Reading an antibody interface on a DinB family protein

The surface this antibody Fv covers is a patchwork of helices, short strands and proline-rich loops, with both charged and nonpolar side chains exposed. It belongs to a DinB family protein from Cytophagales, of which the sequence shown may be one domain. All structures and binding changes described here are predictions from a computational model, not experimental observations.

Target sequence: MTIPEIQQTLTDRYRAFLSLTAPLTDAQFYAPTAEGKWSVAETLQHLYLSARPVARLLAGPRDGLHSFGKPVGPSRPYAQLVADYRQALVDNGIKAPASMSARAEDLAERATVENNFAAAHQRVVDVLANWTDDDLESYQVPHPAMGLLTLREMLYFTAYHILHHLEPTRNYLSEKGLD

Starting antibody: VH: DVQLQESGPSLVKPSQTLSLTCSVTGDSIKSNFWSWIRKFPGNRLEYMGYVFTGNATFYNPSLKSRISITRDTSKNQYYLDLNSVTTEDTATYYCANLADDYWGQGTLVTVSA VL: DIVLTQSPATLSVTPGNSVSLSCRASQSIVDFLHWYQQKSHESPRLLIKYIDDRASGIPSRFRGRGRGTRFRLSINSVETEDFGMYFCQQDLFMKLTFGGGTKLEIK

Structure prediction before any mutation:
């Protein structure tokens, strides 16, 4: 995907998540979706915590990015990157890192949780205006689950990660008649 | 809960290799960043390096030619090797995952003739 | 290399009073600045990430501020349990360094 396609995908997906959850009462927003499962609030917080470092990286200075070496080859296509992430979850039994997980007692009020989620993803969209498609192939950065990714692959992950949580949330809300 | 535990010698002679093991329980070392940090006499901390997903590493440039951090995912352990030690390498060594705030208890290693 | 310089090296305070600790970076680290506490005979623990985001379970008397190259940790109404070492740490581009530390001790 090109930068405009990535920007559109990010924008569409984070807005779709907020639209899906907007009708919830505050109680429904914070309630666990099942025993031992995240609430909608915790899911949005997780997505915020995951997107925030990507936004920071893209907005920051570029000269240190070379410390991770040059990418070995071109970015994987979006579909292949998604397939590799799904396989990594299966192979490793990966749970979200503690640094990217919210405890229910530490969550802010709903407006703050929603605004943080939206703003972090919108920040990624906005800072991409300062990048070219060639730039996205020129750097690699570490991902805790997937190892070294090109910047384009990191953006593919960020866009997919919204959908990865959106679909189960949509299914849960549909099953409960809350959509 | 996640627990990290350092093990290895408490005394190493100058010019030898210091070798430590970090045993991790409650989380897999296959992903994320697994670090070594040391605390010198006088309470100064130094970040030494990490190993992460795909066996990629980062080392503090001041240690670059002497340090190696490796892992064995089947044992859920990762390792520090520090070559050619001197008395200035005397410190308490910690294994840690800094982002998730998991730390070992620390192990004092003395470098002395 | 990015150098973090902490000042003062030692800060003596009577419990109940407030203090502020400084950390200066040799070049801009944006907001990639974190604070750790280490009490005697304990491992370090995270207090604050990304300048002002308190870690889970950290009391509200701990507050961070700053941007770019200059950062501060404030402790309002110091309690006896707060004495120990305080370190700033940066991780811009996952190239981690620690500051030299500030010892907070009873006056």
């Amino acid at each position: 995907m090109t930068i405009p396609e990535i920007q559109q995908t990010l924008t569409d997906r984070y807005r779709a998540f907020l639209s899906l959850t907007a009708p919830l009462t505050d109680a429904q927003f914070y309630a666990p979706t099942a025993e031992g499962k995240w609430s909608v609030a915790e899911t949005l917080q997780h997505l915020y915590l995951s997107a925030r470092p990507v936004a920071r990286l893209l907005a920051g200075p570029r000269d240190g990015l070379h410390s991770f070496g040059k990418p070995v080859g071109p970015s994987r296509p979006y579909a292949q990157l998604v397939a590799d992430y799904r396989q990594a979850l299966v192979d490793n039994g990966i749970k979200a890192p503690a640094s990217m997980s919210a405890r229910a007692e530490d969550l802010a009020e709903r407006a703050t949780v929603e605004n943080n989620f939206a703003a972090a993803h919108q920040r990624v969209v906005d800072v991409l205006a300062n990048w070219t498609d060639d730039d996205l192939e020129s750097y690699q950065v570490p991902h805790p689950a997937m190892g070294l990714l090109t910047l384009r692959e990191m953006l593919y992950f960020t866009a997919y990660h919204i959908l990865h949580h959106l679909e189960p949330t949509r299914n849960y809300l549909s099953e409960k008649g809350l959509d | 809960d996640v627990q990290l535990q350092e093990s290895g010698p408490s005394l190493v002679k100058p010019s030898q290799t210091l070798s430590l093991t970090c045993s991790v329980t409650g989380d897999s070392i296959k992903s994320n960043f697994w670090s070594w940090i040391r605390k010198f006499p006088g309470n100064r901390l130094e970040y030494m390096g990490y190993v992460f997903t795909g066996n990629a590493t980062f080392y503090n440039p001041s240690l670059k030619s002497r340090i190696s951090i490796t892992r064995d995912t089947s044992k859920n352990q990762y390792y520090l090797d520090l070559n050619s030690v001197t008395t200035e390498d005397t410190a308490t060594y910690y294994c840690a995952n800094l982002a998730d705030d998991y730390w070992g208890q620390g192990t004092l290693v003395t470098v002395s003739a | 290399d990015i150098v973090l310089t902490q000042s003062p090296a030692t800060l003596s305070v009577t419990p109940g009073n407030s203090v502020s600790l400084s950390c200066r970076a040799s070049q801009s680290i944006v907001d990639f600045l974190h604070w750790y506490q280490q009490k005697s005979h304990e491992s370090p623990r995270l207090l604050i990430k990304y300048i002002d985001d308190r870690a889970s379970g950290i009391p509200s008397r701990f507050r961070g501020r700053g941007r770019g190259t200059r950062f501060r940790l404030s402790i309002n109404s110091v309690e006896t349990e707060d004495f120990g070492m305080y370190f700033c740490q940066q991780d811009l581009f996952m190239k981690l360094t620690f500051g030299g530390g500030t010892k907070l001790e009873i006056k």

Antibody residues carry the label VH or VL, and all others belong to the target. Numbering runs sequentially along each chain and follows no antibody scheme. Each step is compared with the parent sequence, the best design up to that point.

Step 1. VL Asp53Tyr, within CDR-L2 of the binder, is predicted to disfavor binding to the target. The aspartate forms a salt bridge with Arg52, whereas the tyrosine only grazes Gln45 and Leu49. VL Asp31 picks up a bridge to Arg52, and the like-charged VL Lys49 no longer sits near that arginine, but VL Tyr50 loses Arg56 and VL Phe93 loses Pro61. A neutral ring seems a poor replacement for an acid here. The parent sequence stays.

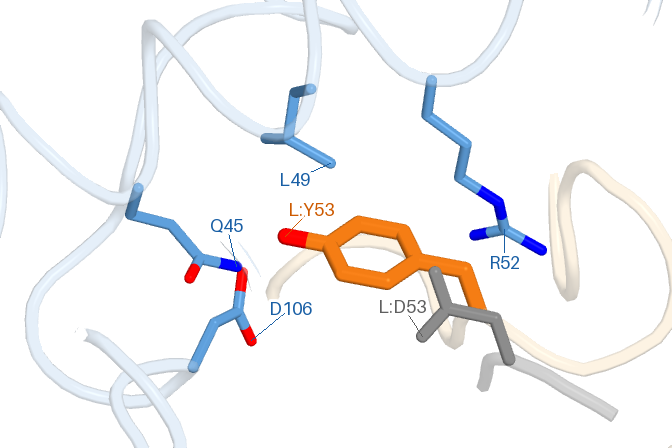
VL Asp53Tyr with target Gln45, Leu49, Arg52 and Asp106, showing the old side chain in gray, the new one in orange and the target residues in blue. Only one of the repeated predictions is pictured each time, with dashes for its possible hydrogen bonds; the text follows the consensus of the predictions, so the two can differ.

Step 2. The VL Phe93His + Lys95Arg pair severely compromises predicted affinity. In the parent's CDR-L3, VL Phe93 rests against Pro61, Gly64 and Leu65, while VL Lys95 touches Ser67. The variant cannot be placed reliably, so its contacts are unknown. A polar histidine may suit that nonpolar patch poorly, but this step alone cannot separate the mutations. Both are dropped.

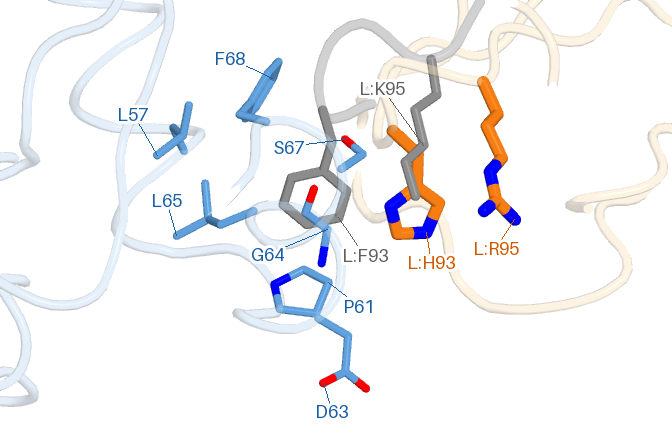
VL Phe93His + Lys95Arg with target Pro61, Gly64, Leu65, Ser67 and Phe68.

Step 3. If you make VH Asn32Ser + Phe33Leu, predicted binding goes down sharply. In CDR-H1, VH Asn32 makes a backbone-to-backbone hydrogen bond with Pro144, and VH Phe33 lies against Pro142 and Pro144. The model finds no trustworthy arrangement for the variant. Aromatic rings stack well on prolines, which leucine may fail to imitate, although serine could also alter the loop's shape. Neither mutation is kept.

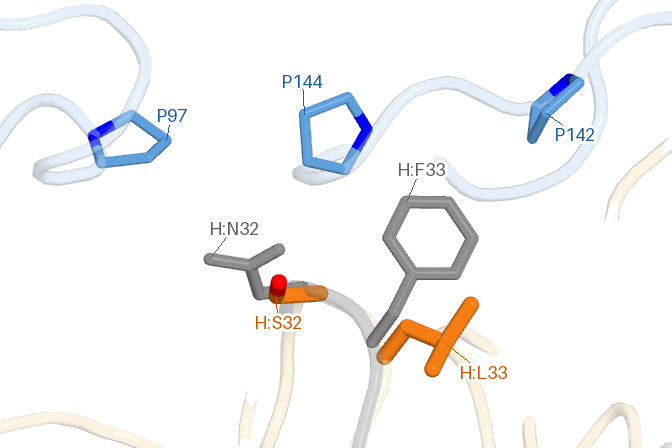
VH Asn32Ser + Phe33Leu with target Pro97, Pro142 and Pro144.

Step 4. VL Asp31Leu + Ser56Glu, in CDR-L1 and CDR-L2, strongly disfavors binding in the model. VL Asp31 has a salt bridge to Arg56, and VL Ser56 a hydrogen bond to Asp106. The leucine makes no lasting contact, and the glutamate merely brushes Gln45 and Leu49. A few contacts appear elsewhere, but VL Phe32 and VL Tyr50 leave Arg56, and VH Asp100 loses its bond to the Ala98 backbone. Removing an arginine's partner and introducing an acid where Asp106 could repel it are both plausible causes. The pair is discarded.

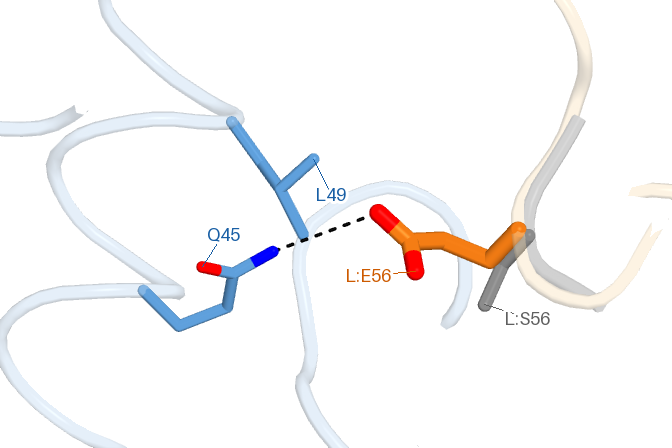
VL Ser56Glu with target Gln45 and Leu49, the old binder superimposed on the new pose.

Step 5. The VH Ala56Val mutation boosts predicted affinity. This CDR-H2 alanine has no consistent contact with the target, but valine reaches Leu148. Its extra methyl groups probably extend the nonpolar interface enough to outweigh the loss of contact between VL Met94 and Pro142. This variant becomes the parent sequence.

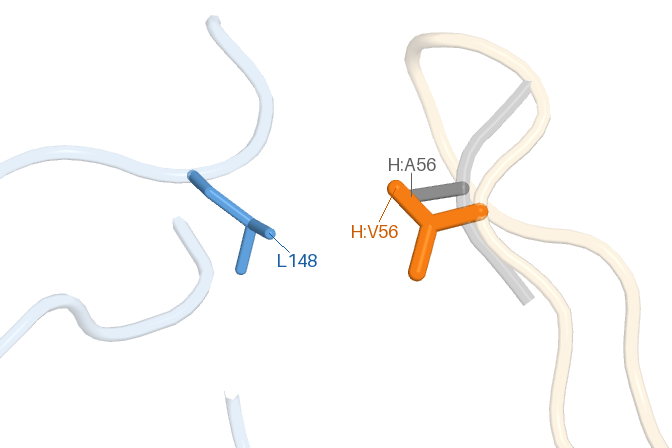
VH Ala56Val with target Leu148.

Step 6. If you make VL Asp31Tyr, predicted binding falls steeply. The salt bridge to Arg56 disappears, and the ring only skims Arg56, Leu57 and Pro61. VL Phe32 also loses Arg56, while VL Phe93 trades Leu65 and Phe68 for Ser67. A bulky neutral residue here appears to unsettle neighboring loops as well as removing the charge pair. The aspartate stays.

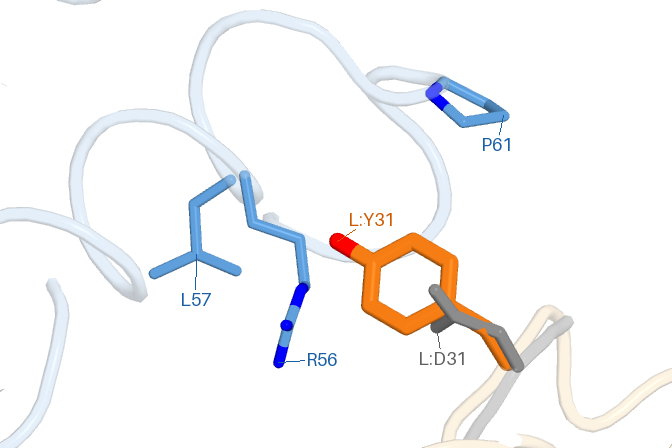
VL Asp31Tyr with target Arg56, Leu57 and Pro61, the old binder superimposed on the new pose.

Step 7. VH Val56Tyr + Asp100Glu, in CDR-H2 and CDR-H3, is predicted to disfavor binding. Tyrosine touches Leu148 just as valine does. Glutamate retains the aspartate's hydrogen bonds to Ser99 and to the backbone of Ala98 and Ser99, while its packing shifts from Pro97 and Ala98 to Pro97 and Ser99. Such similar contacts do not explain the decline or show which mutation causes it. Both are set aside.

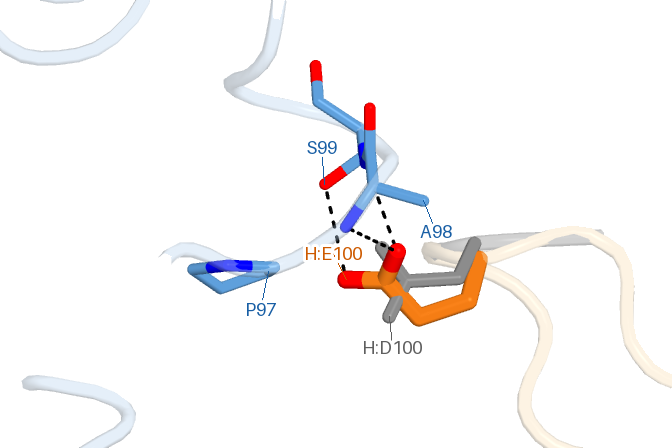
VH Asp100Glu with target Pro97, Ala98 and Ser99.

Step 8. The VL Phe93Lys mutation badly compromises predicted affinity. In this parent the ring sits among Pro61, Gly64, Leu65 and Phe68, and with lysine no dependable pose emerges. A flexible, charged side chain is costly to bury among nonpolar groups. Together with the histidine variant, this suggests that the patch needs a hydrophobic partner. Phenylalanine is retained.

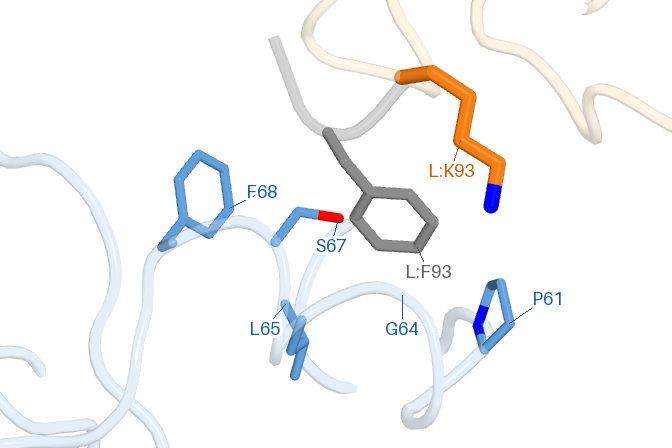
VL Phe93Lys with target Pro61, Gly64, Leu65, Ser67 and Phe68, the variant superimposed on the earlier design's pose.

Step 9. If you make VL Asp31Gly, predicted binding goes down. Glycine hardly reaches Arg56, so the salt bridge is lost, although VL Phe32 gains a contact with Leu57. The decline is smaller than with tyrosine, which suggests that losing the charge has one cost and adding bulk has another. The parent is unchanged.

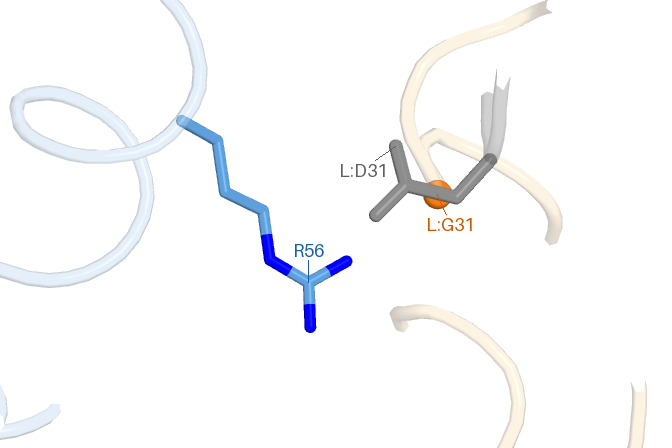
VL Asp31Gly with target Arg56.

Step 10. VH Phe58Leu, within CDR-H2, is predicted to favor binding. Neither side chain makes a sustained contact with the target, so the contacts offer no explanation. An indirect effect on how the loop sits is possible but unproven. The leucine joins VH Val56 in the new parent sequence.

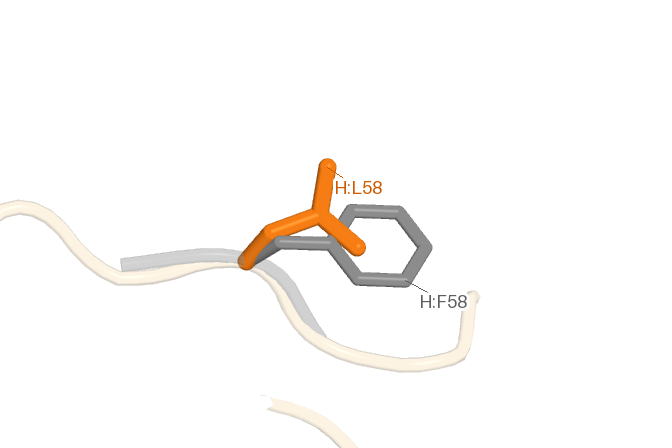
VH Phe58Leu, with no target residue near enough to be drawn.

Step 11. The VL Lys95Arg mutation spares predicted affinity. Arginine leans on Ser67 as lysine does, and both are long and positively charged. Although the parent has since changed, this points to VL His93 as the likelier cause of the loss in step 2. With no clear gain, lysine stays.

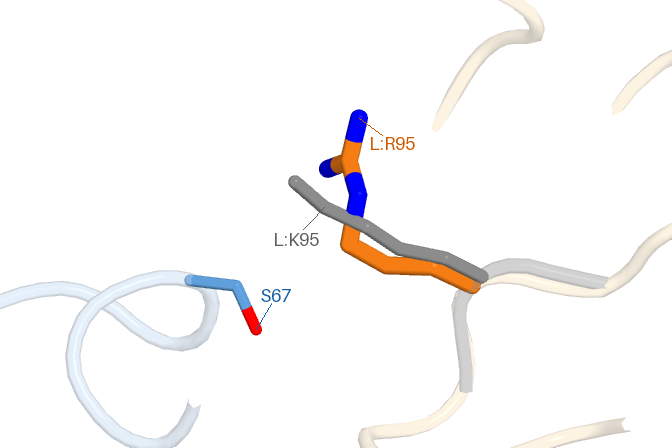
VL Lys95Arg with target Ser67.

Step 12. If you make VH Thr53Val + VL Phe32Tyr, predicted binding goes up. In CDR-H2, valine keeps the threonine's contact with Gly147 but cannot make its hydrogen bond to the Pro144 backbone. In CDR-L1, tyrosine lies against Arg56 as phenylalanine does, while VL Phe93 loses Phe68. Both mutations roughly preserve shape, but the contacts do not account for the gain, and neither can be credited alone. Both enter the parent sequence.

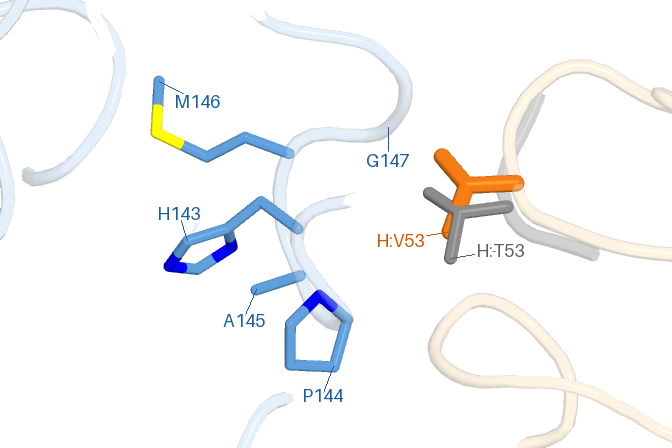
VH Thr53Val with target His143, Pro144, Ala145, Met146 and Gly147.

Step 13. VH Asp27Asn, within CDR-H1, has a neutral influence on predicted binding. Neither the acid nor the amide holds a contact with the target, so the charge here seems to matter little. The mutation is not carried forward.

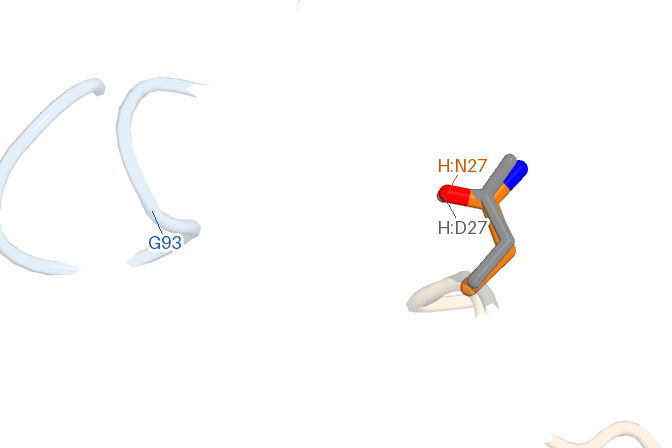
VH Asp27Asn with target Gly93.

Step 14. The VH Asp27Phe mutation leaves predicted affinity about the same. Unlike aspartate, the ring reaches Pro97, and VH Ser31 gains a hydrogen bond to Asn92. Added contacts need not bring a net benefit, perhaps because this position is peripheral. The parent keeps its aspartate.

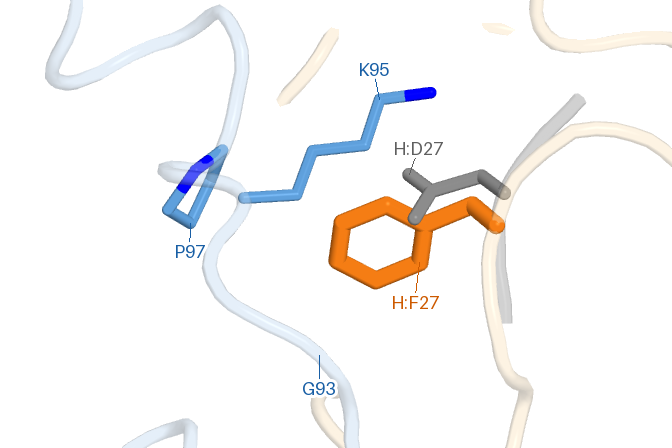
VH Asp27Phe with target Gly93, Lys95 and Pro97.

Step 15. If you make VH Val53Ile + VL Tyr32Lys, predicted binding goes down. Isoleucine keeps Gly147 and adds Ala145, but lysine loses the tyrosine's contact with Arg56 and finds no other. Replacing a ring with a positive charge beside an arginine is a plausible cause, though the isoleucine is not tested separately. Neither is adopted.

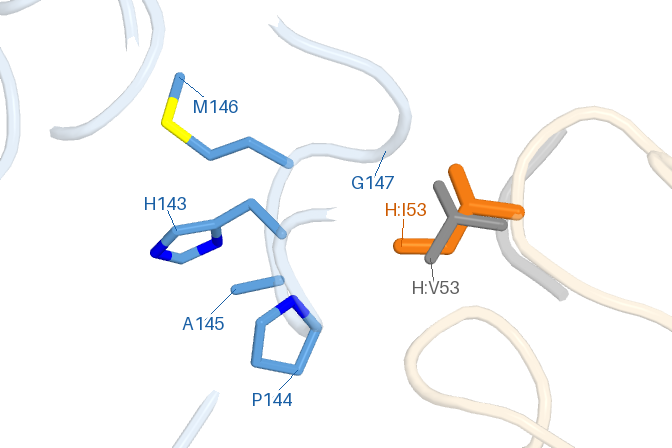
VH Val53Ile with target His143, Pro144, Ala145, Met146 and Gly147.

Step 16. VL Asp53Glu, within CDR-L2, is predicted to have little influence on binding. Glutamate preserves the salt bridge to Arg52. Set beside the tyrosine of step 1, this suggests that charge matters more here than exact length. The parent sequence stands.

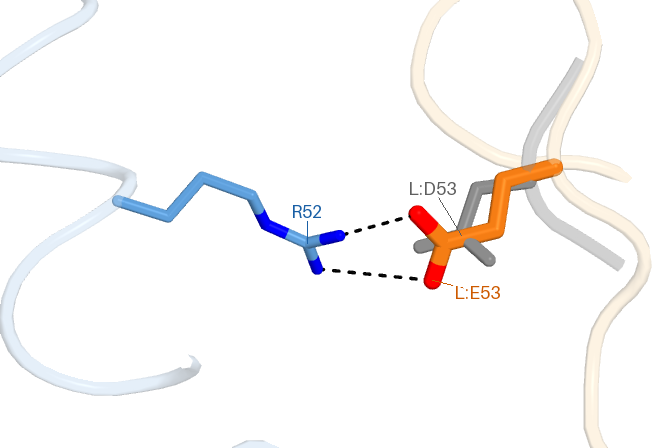
VL Asp53Glu with target Arg52.

The best design overall is the one from step 12, carrying VH Thr53Val + Ala56Val + Phe58Leu and VL Phe32Tyr. It is predicted to bind far better than the starting antibody, and its interface is modelled with confidence.

Final antibody: VH: DVQLQESGPSLVKPSQTLSLTCSVTGDSIKSNFWSWIRKFPGNRLEYMGYVFVGNVTLYNPSLKSRISITRDTSKNQYYLDLNSVTTEDTATYYCANLADDYWGQGTLVTVSA VL: DIVLTQSPATLSVTPGNSVSLSCRASQSIVDYLHWYQQKSHESPRLLIKYIDDRASGIPSRFRGRGRGTRFRLSINSVETEDFGMYFCQQDLFMKLTFGGGTKLEIK

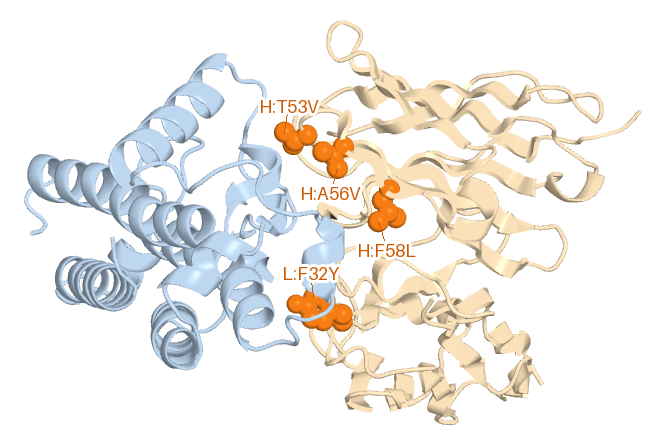
The whole final complex, with the target in pale blue, the binder in pale orange and the side chains that differ from the start as orange spheres.

What does this target want from a binder? On its helices, the predictions favor acids opposite the arginines: aspartate at VL 31 for Arg56, and aspartate or glutamate at VL 53 for Arg52. The rings of VL Tyr32 and VL Tyr50 also lie against Arg56, and VL Ser56 hydrogen bonds to Arg103 and Asp106. The patch of Pro61, Gly64 and Leu65 appears to need a hydrophobic ring such as VL Phe93.

Along the stretch from Pro142 to Gly147, the favored design uses the backbone of VH Asn32, the rings of VH Phe33 and VH Phe52, and the compact VH Val53. VH Asp100 holds the loop from Pro97 to Ser99 through packing and hydrogen bonds. The predictions also favor valine at VH 56 and leucine at VH 58, although neither keeps a steady target contact in the final model. VH 27 tolerates varied side chains, and VL 95 accepts lysine or arginine.

The predictions argue most clearly against removing the acid at VL 31 or VL 53 and against placing a charge at VL 93. From paired mutations, and so with less certainty, they also warn against histidine at VL 93, lysine at VL 32, glutamate at VL 56, altering VH Asn32 and VH Phe33 together, and enlarging VH Val56 and VH Asp100 together.